The starting design is a 65-residue minibinder that lays two helices across an arginine-rich helical face of its target, a HEPN domain-containing protein from Cupriavidus.

Target sequence: MSVGALEILRCATVIAEAAHGEANFRSAISRSYYAAYHAAHAWHRALPVPGRANGRGDRHETLVSQLYHPGIRCGHPLYGRSIALARMLNRGRVLRLQADYRIGGEIDRAQMRRALANNARIVIRCQEQLDDMGDAMPDALAT

Starting sequence: SEFENVAKLKSLLDDVAVEIDRLLGEDPEESDEAADVLFEMASAFVHGRLTAAEAAEELRKFLSR

A model of the two together, with the target as the first chain:
Amino acid sequence: MSVGALEILRCATVIAEAAHGEANFRSAISRSYYAAYHAAHAWHRALPVPGRANGRGDRHETLVSQLYHPGIRCGHPLYGRSIALARMLNRGRVLRLQADYRIGGEIDRAQMRRALANNARIVIRCQEQLDDMGDAMPDALAT
Amino acid sequence: SEFENVAKLKSLLDDVAVEIDRLLGEDPEESDEAADVLFEMASAFVHGRLTAAEAAEELRKFLSR
């Protein structure tokens, strides 16, 4: 996992622990999603073949589409993992859009908790692949 | 092995995520608690406060309560 994604998630943790109102709930959701997005983006870039995008939408929708439509063969161990990650990231994207754009909406602590749980799962799932690639060079990792 | 412990952790995080969704319509306070436990254990693991084995054990205890 990149240092940037981990530091952003730590920031989201601090905001969530101190949160007393809707603005703080929205901030924690957005920060945790940003951490998850960057972890998933790095995970996708490490694949041998990029996924397919439909040529529409912003960078977030593009990454979700690429994860849903892996370019790697369907027998590859990471094929199903890419699709599972797409589902989680899209859930995080929708929750983040609600947090960023629903002015006067009802964002409560329970929604914050569920979003943070989802987004932290994404970070952990992306960490495994980076660790696996590190295992391909054990001497460099051990020293 | 640490690889096996991380795989166990990921499986238990998924199990708790299923519980969050199941509990949401039945017992929202328990759903909230499940989300808190999931986030706290995931956060503790990625920040190095707990090992994968320690975080997985806490999730296992939660699921069996």

Helix 1 of the binder forms salt bridges with target Arg91, Arg121, Arg125 and Glu128. Helix 2 runs from target Arg113 and Arg114 toward a hydrophobic patch around Leu6, Leu9 and Ile124. All structures and changes in binding here come from computation, not experiment. Each step makes one substitution in the incumbent, the best design so far.

The first step, D21G, removes the helix 1 aspartate that pairs with target Arg91. It renders the binder far less sticky in the prediction. No reliable pose emerges, but glycine cannot make the salt bridge and probably loosens the helix too.

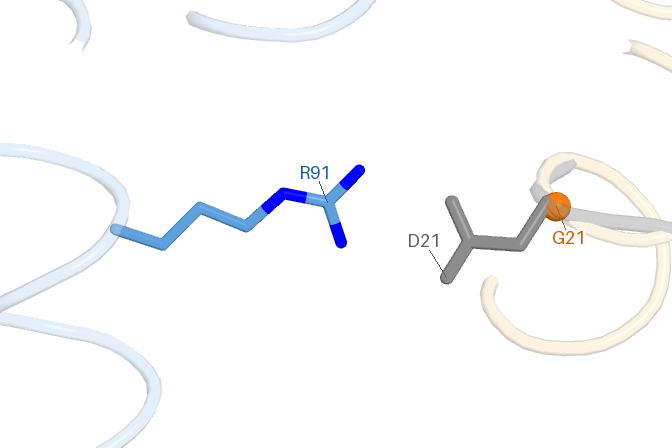
D21G overlaid on the incumbent's pose near target Arg91, with the old side chain gray, the new residue orange and target residues blue. These views use one predicted model apiece and draw its polar contacts as dashes; the discussion ignores those that don't recur across predictions.

L24R puts arginine in place of a helix 1 leucine resting against target Arg114. The complex is predicted to hold less tightly than the incumbent's. Its geometry is uncertain, though a positive charge may be unwelcome so near the target's arginines.

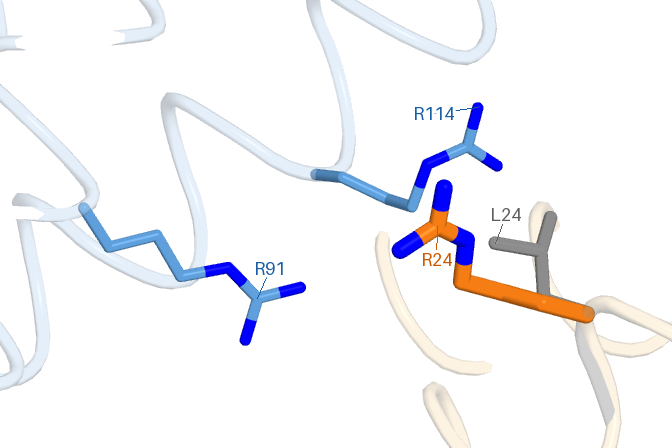
L24R overlaid on the incumbent's pose, with target Arg91 and Arg114.

F39I replaces the helix 2 phenylalanine that touches target Thr13, Leu116 and Ala120. The computed verdict is greatly weakened binding. Isoleucine may fit this spot poorly, but there are no dependable contacts to show why.

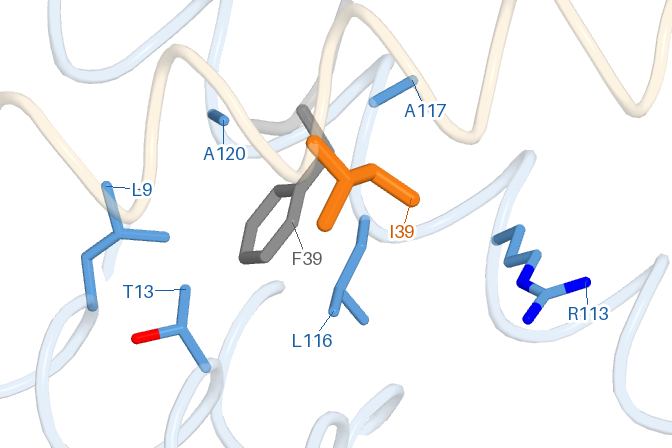
F39I among target Thr13, Leu116, Ala117 and Ala120.

L24Y returns to the leucine beside target Arg114, this time with tyrosine. The modelled association is far weaker than the incumbent's, and the pose is unresolved. Both replacements tried here are larger and more polar than leucine, suggesting that a modest nonpolar group best suits the arginine's carbon stem.

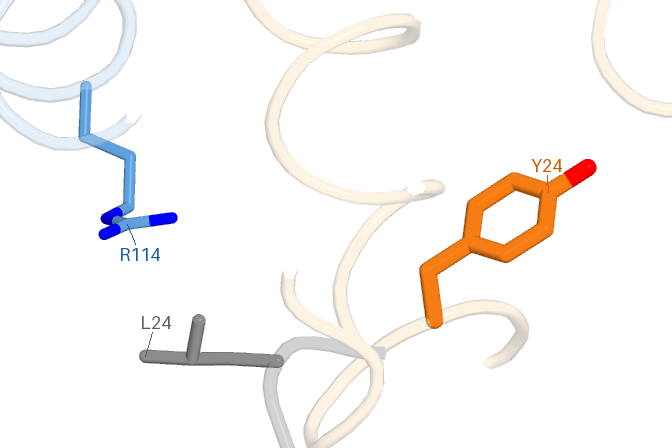
L24Y superimposed on the incumbent's pose beside target Arg114.

V46K places lysine near the end of helix 2, where valine nestles against target Leu6 and Ile124. Predicted affinity slips. The variant cannot be placed with confidence; burying a charge among hydrophobic side chains is a likely cost.

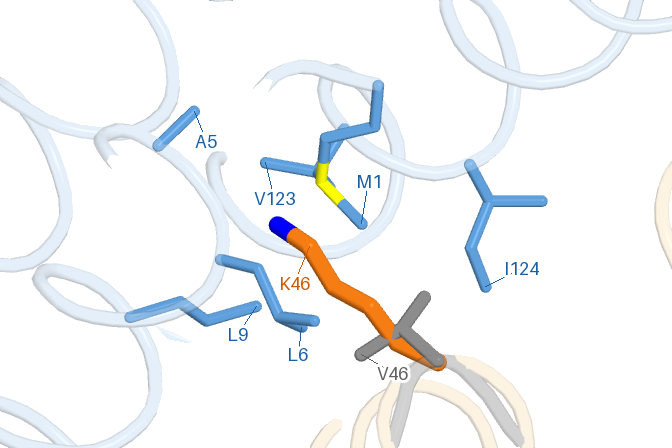
V46K overlaid on the incumbent's pose, with target Leu6, Leu9 and Ile124.

A7K lengthens a helix 1 alanine that has no steady contact with the target. This makes a better binder by prediction, and the variant becomes the incumbent. Lys7 only grazes target Asp132, while binder Leu13 gains packing against target Arg121. Attraction to the aspartate may help, though so light a contact is an incomplete explanation.

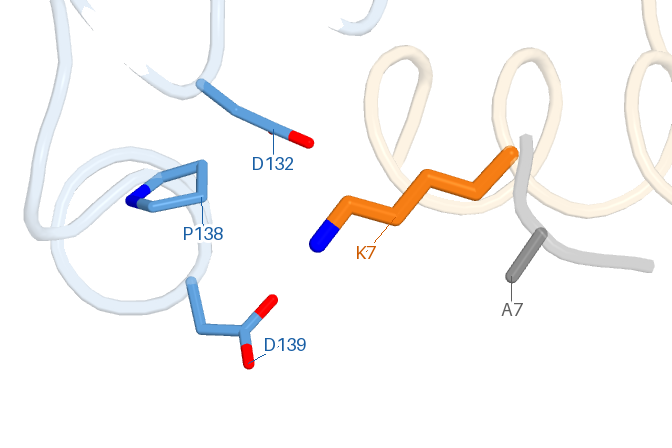
A7K near target Asp132, Pro138 and Asp139.

With Lys7 carried forward, K10L replaces the helix 1 lysine that lies against target Ile124, Arg125 and Glu128. It leaves the modelled binder far less sticky, with no clear pose. Leucine offers hydrocarbon for packing, but cannot pair with Glu128 as lysine does in the starting design, which may explain the loss.

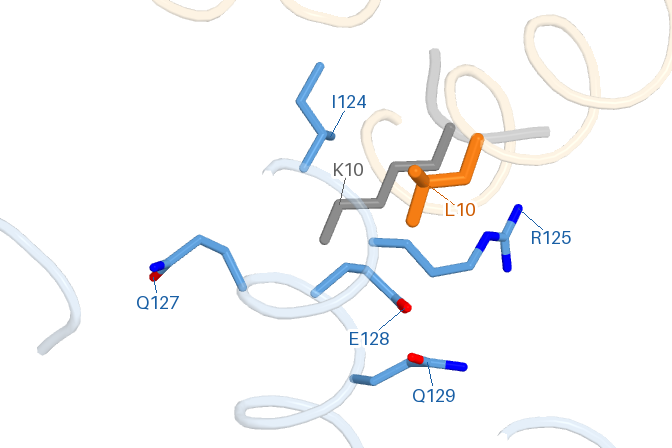
K10L with target Ile124, Arg125 and Glu128.

F39M exchanges the binder's ring, now touching target Thr13, Ala16, Leu116 and Ala117, for methionine. The complex is expected to hold far less tightly than the incumbent's. Its contacts are unknown, but hydrophobic character alone seems insufficient here, so shape may matter.

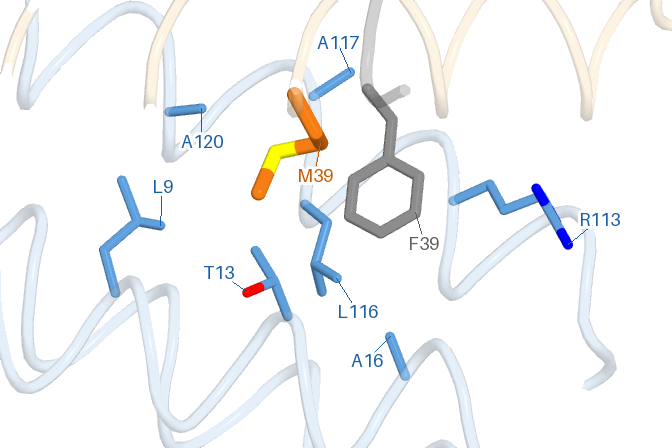
F39M among target Thr13, Ala16, Leu116 and Ala117.

S31E alters a helix 2 serine that hydrogen-bonds to target Arg114. The prediction is a large drop in binding, and no trustworthy pose accompanies it. Glutamate looks like a natural partner for arginine, but it may be too long, or be repelled by the binder's many nearby acids.

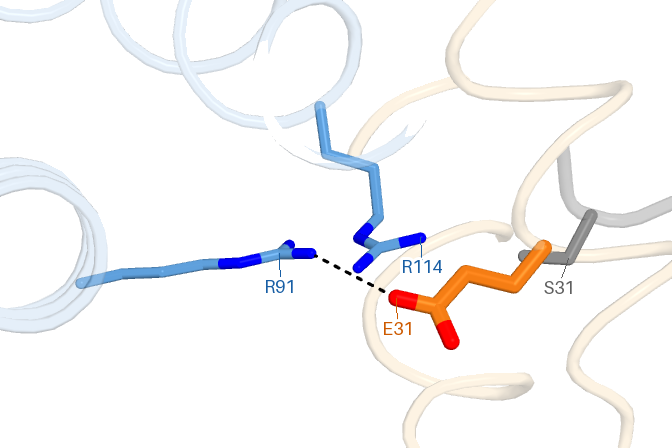
S31E near target Arg91 and Arg114.

D14Q neutralizes the helix 1 aspartate that bridges target Arg121 and Arg125. In this variant the computed association is much weaker. The pose is undetermined, but glutamine's neutral amide is probably a poor substitute for a carboxylate serving two arginines at once.

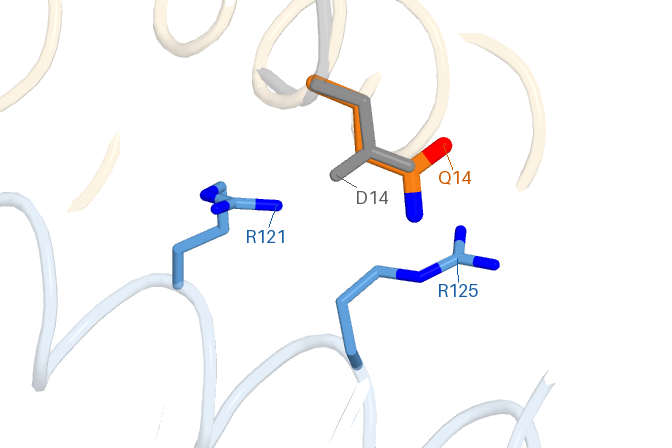
D14Q overlaid on the incumbent's pose, with target Arg121 and Arg125.

S43L swaps out a helix 2 serine that touches target Thr13 and hydrogen-bonds to Glu17. Predicted affinity falls steeply, leaving the new contacts unresolved. Leucine has no hydroxyl to offer Glu17 and may crowd Thr13.

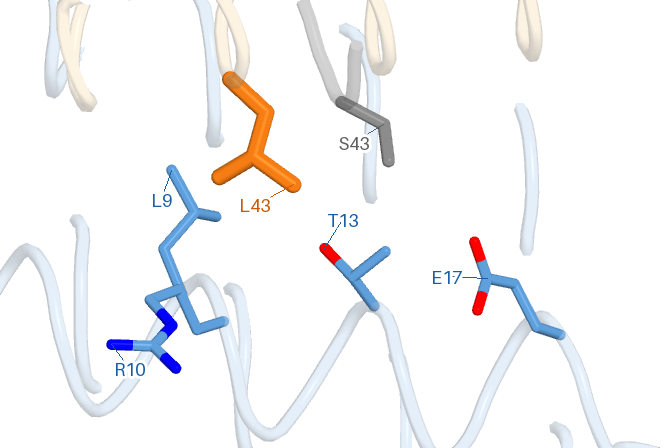
S43L with target Leu9, Arg10, Thr13 and Glu17.

S43D tries aspartate at the same serine, beside target Thr13 and Glu17. It makes a far poorer predicted binder, again without a settled pose. The carboxylate would probably repel Glu17, and the two substitutions together suggest a need for a small hydrogen-bond donor.

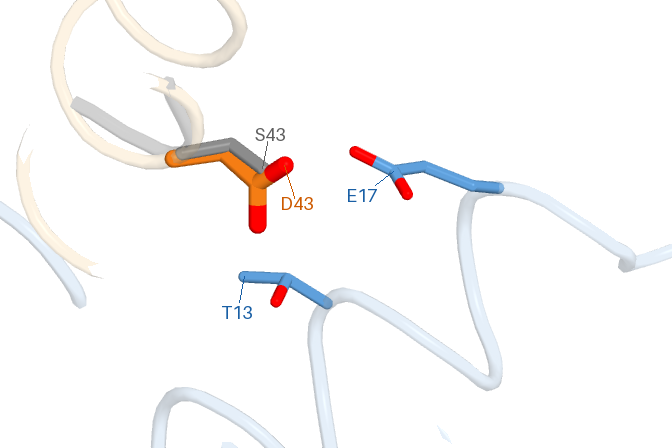
S43D superimposed on the incumbent's pose, with target Thr13 and Glu17.

L13W enlarges the helix 1 leucine lying against target Arg121 and Ile124. In the model, the binder becomes far less sticky. No convincing arrangement is found, perhaps because the broad indole ring holds the helices of the two proteins apart.

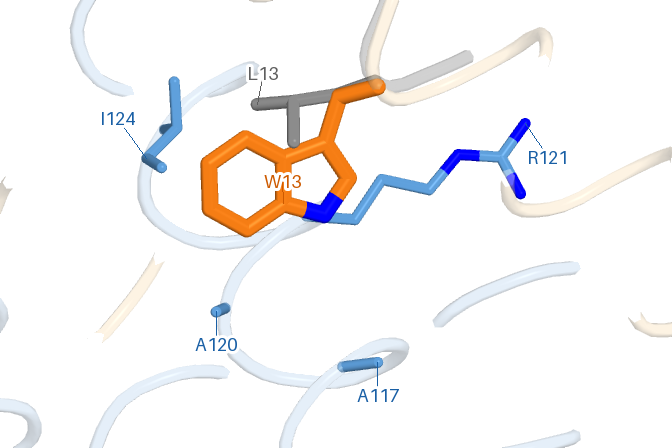
L13W among target Ala117, Ala120, Arg121 and Ile124.

V46Y replaces the valine that now touches target Leu6, Leu9, Arg10 and Ile124, with a backbone hydrogen bond to Arg10. The complex is computed to be much looser than the incumbent's, and its pose is uncertain. Like lysine, tyrosine may be too long and polar for this patch.

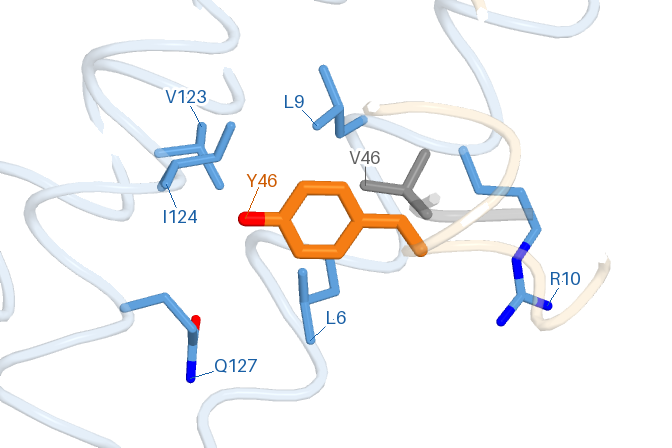
V46Y with target Leu6, Leu9, Arg10 and Ile124.

D36K reverses the charge of a helix 2 aspartate that lies against target Arg113 and forms a salt bridge with it. The computed verdict is greatly improved binding, so Lys36 joins Lys7 in the incumbent. The lysine still rests on Arg113, without the bridge.

Elsewhere, binder Ile20 and Leu24 regain packing against target Arg114, and binder Asp32 against target Ala110. Binder Ser31 and Asp32 lose their polar links to Arg114, and binder Leu13 leaves target Arg121. These exchanges do not clearly explain so large a gain. Removing an acid may ease repulsion within the very acidic helix 2 and let the binder settle differently.

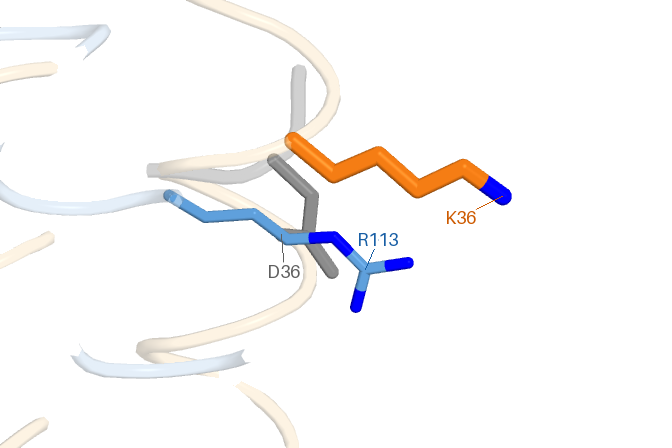
D36K beside target Arg113.

F39V shrinks the phenylalanine, which in this incumbent touches target Thr13, Leu116 and Ala120. The modelled association is stronger, and Val39 is kept. It contacts target Arg113, Leu116 and Ala117. Binder Ser43 switches its hydrogen bond from target Thr13 to Glu17 while packing against Thr13, and binder Val46 picks up target Leu9. Binder Ala35 leaves target Arg114, and binder His47 loses a hydrogen bond to the backbone of target Leu6.

Valine's compactness may permit a seating of helix 2 that isoleucine and methionine do not. Those two were tried without Lys36, however, so the background could matter as much as size.

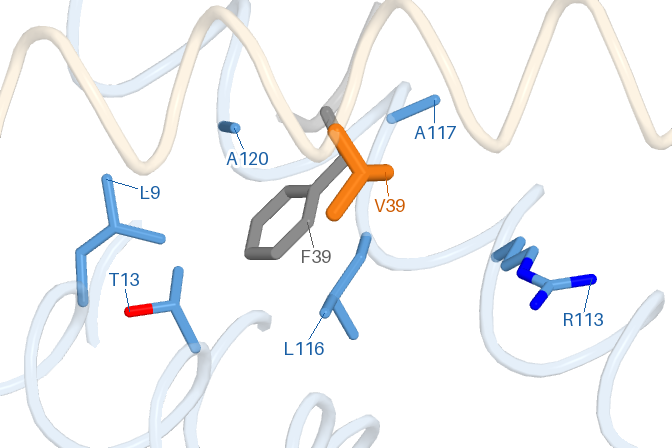
F39V among target Thr13, Arg113, Leu116, Ala117 and Ala120.

V46Q introduces glutamine where valine meets target Leu6, Leu9, Arg10 and Ile124. Expected affinity drops sharply, and no pose is well supported. Lysine, tyrosine and glutamine all fare worse here, which points to a site suited to a compact nonpolar side chain.

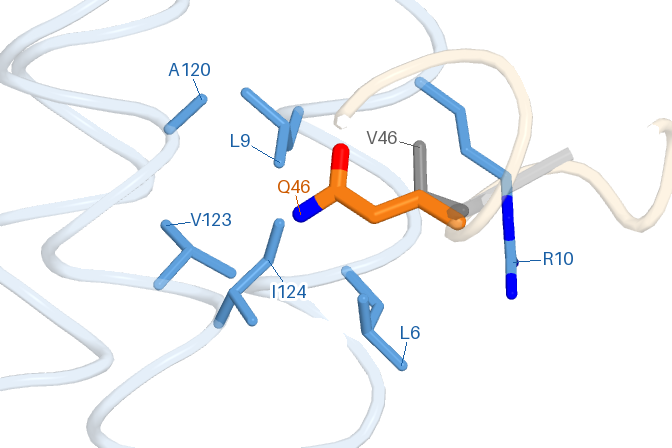
V46Q overlaid on the incumbent's pose, with target Leu6, Leu9, Arg10 and Ile124.

K36R exchanges the lysine resting on target Arg113 for arginine. The result is a roughly equivalent binder by prediction, so the incumbent keeps Lys36. Arg36 touches the same target residue, suggesting that either long, positive side chain serves.

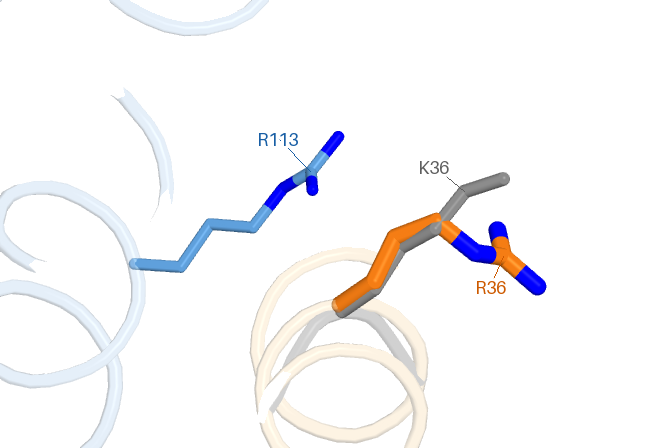
K36R beside target Arg113.

The best design of the series carries A7K, D36K and F39V. Its predicted binding is far better than the start's, and its interface is modelled with confidence.

Final sequence: SEFENVKKLKSLLDDVAVEIDRLLGEDPEESDEAAKVLVEMASAFVHGRLTAAEAAEELRKFLSR

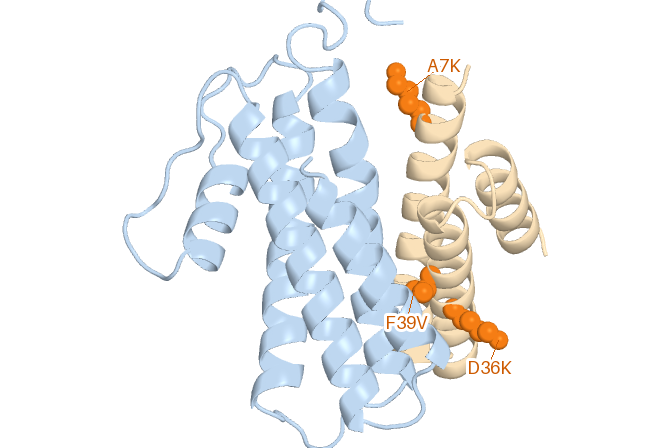
The final complex, with the target pale blue, the binder pale orange and the side chains changed by A7K, D36K and F39V as orange spheres.

For this target, the predictions favor a helix 1 with matched charges: acids at binder positions 14 and 21 for target Arg121, Arg125 and Arg91, lysine at 10 for target Glu128, and lysine at 7 on the rim. Medium-sized aliphatic residues at binder positions 13, 20 and 24 supply packing against target Ile124 and Arg114.

On helix 2, they favor lysine or arginine at 36, valine at 39 (at least alongside Lys36), serine at 31 and 43, and valine at 46 for the target's hydrophobic patch. They argue against removing the helix 1 charges, adding bulk at 13, 24 or 43, placing acids at 31 or 43, and putting long or polar side chains at 46. Isoleucine and methionine at 39 are also disfavored in the backgrounds tried.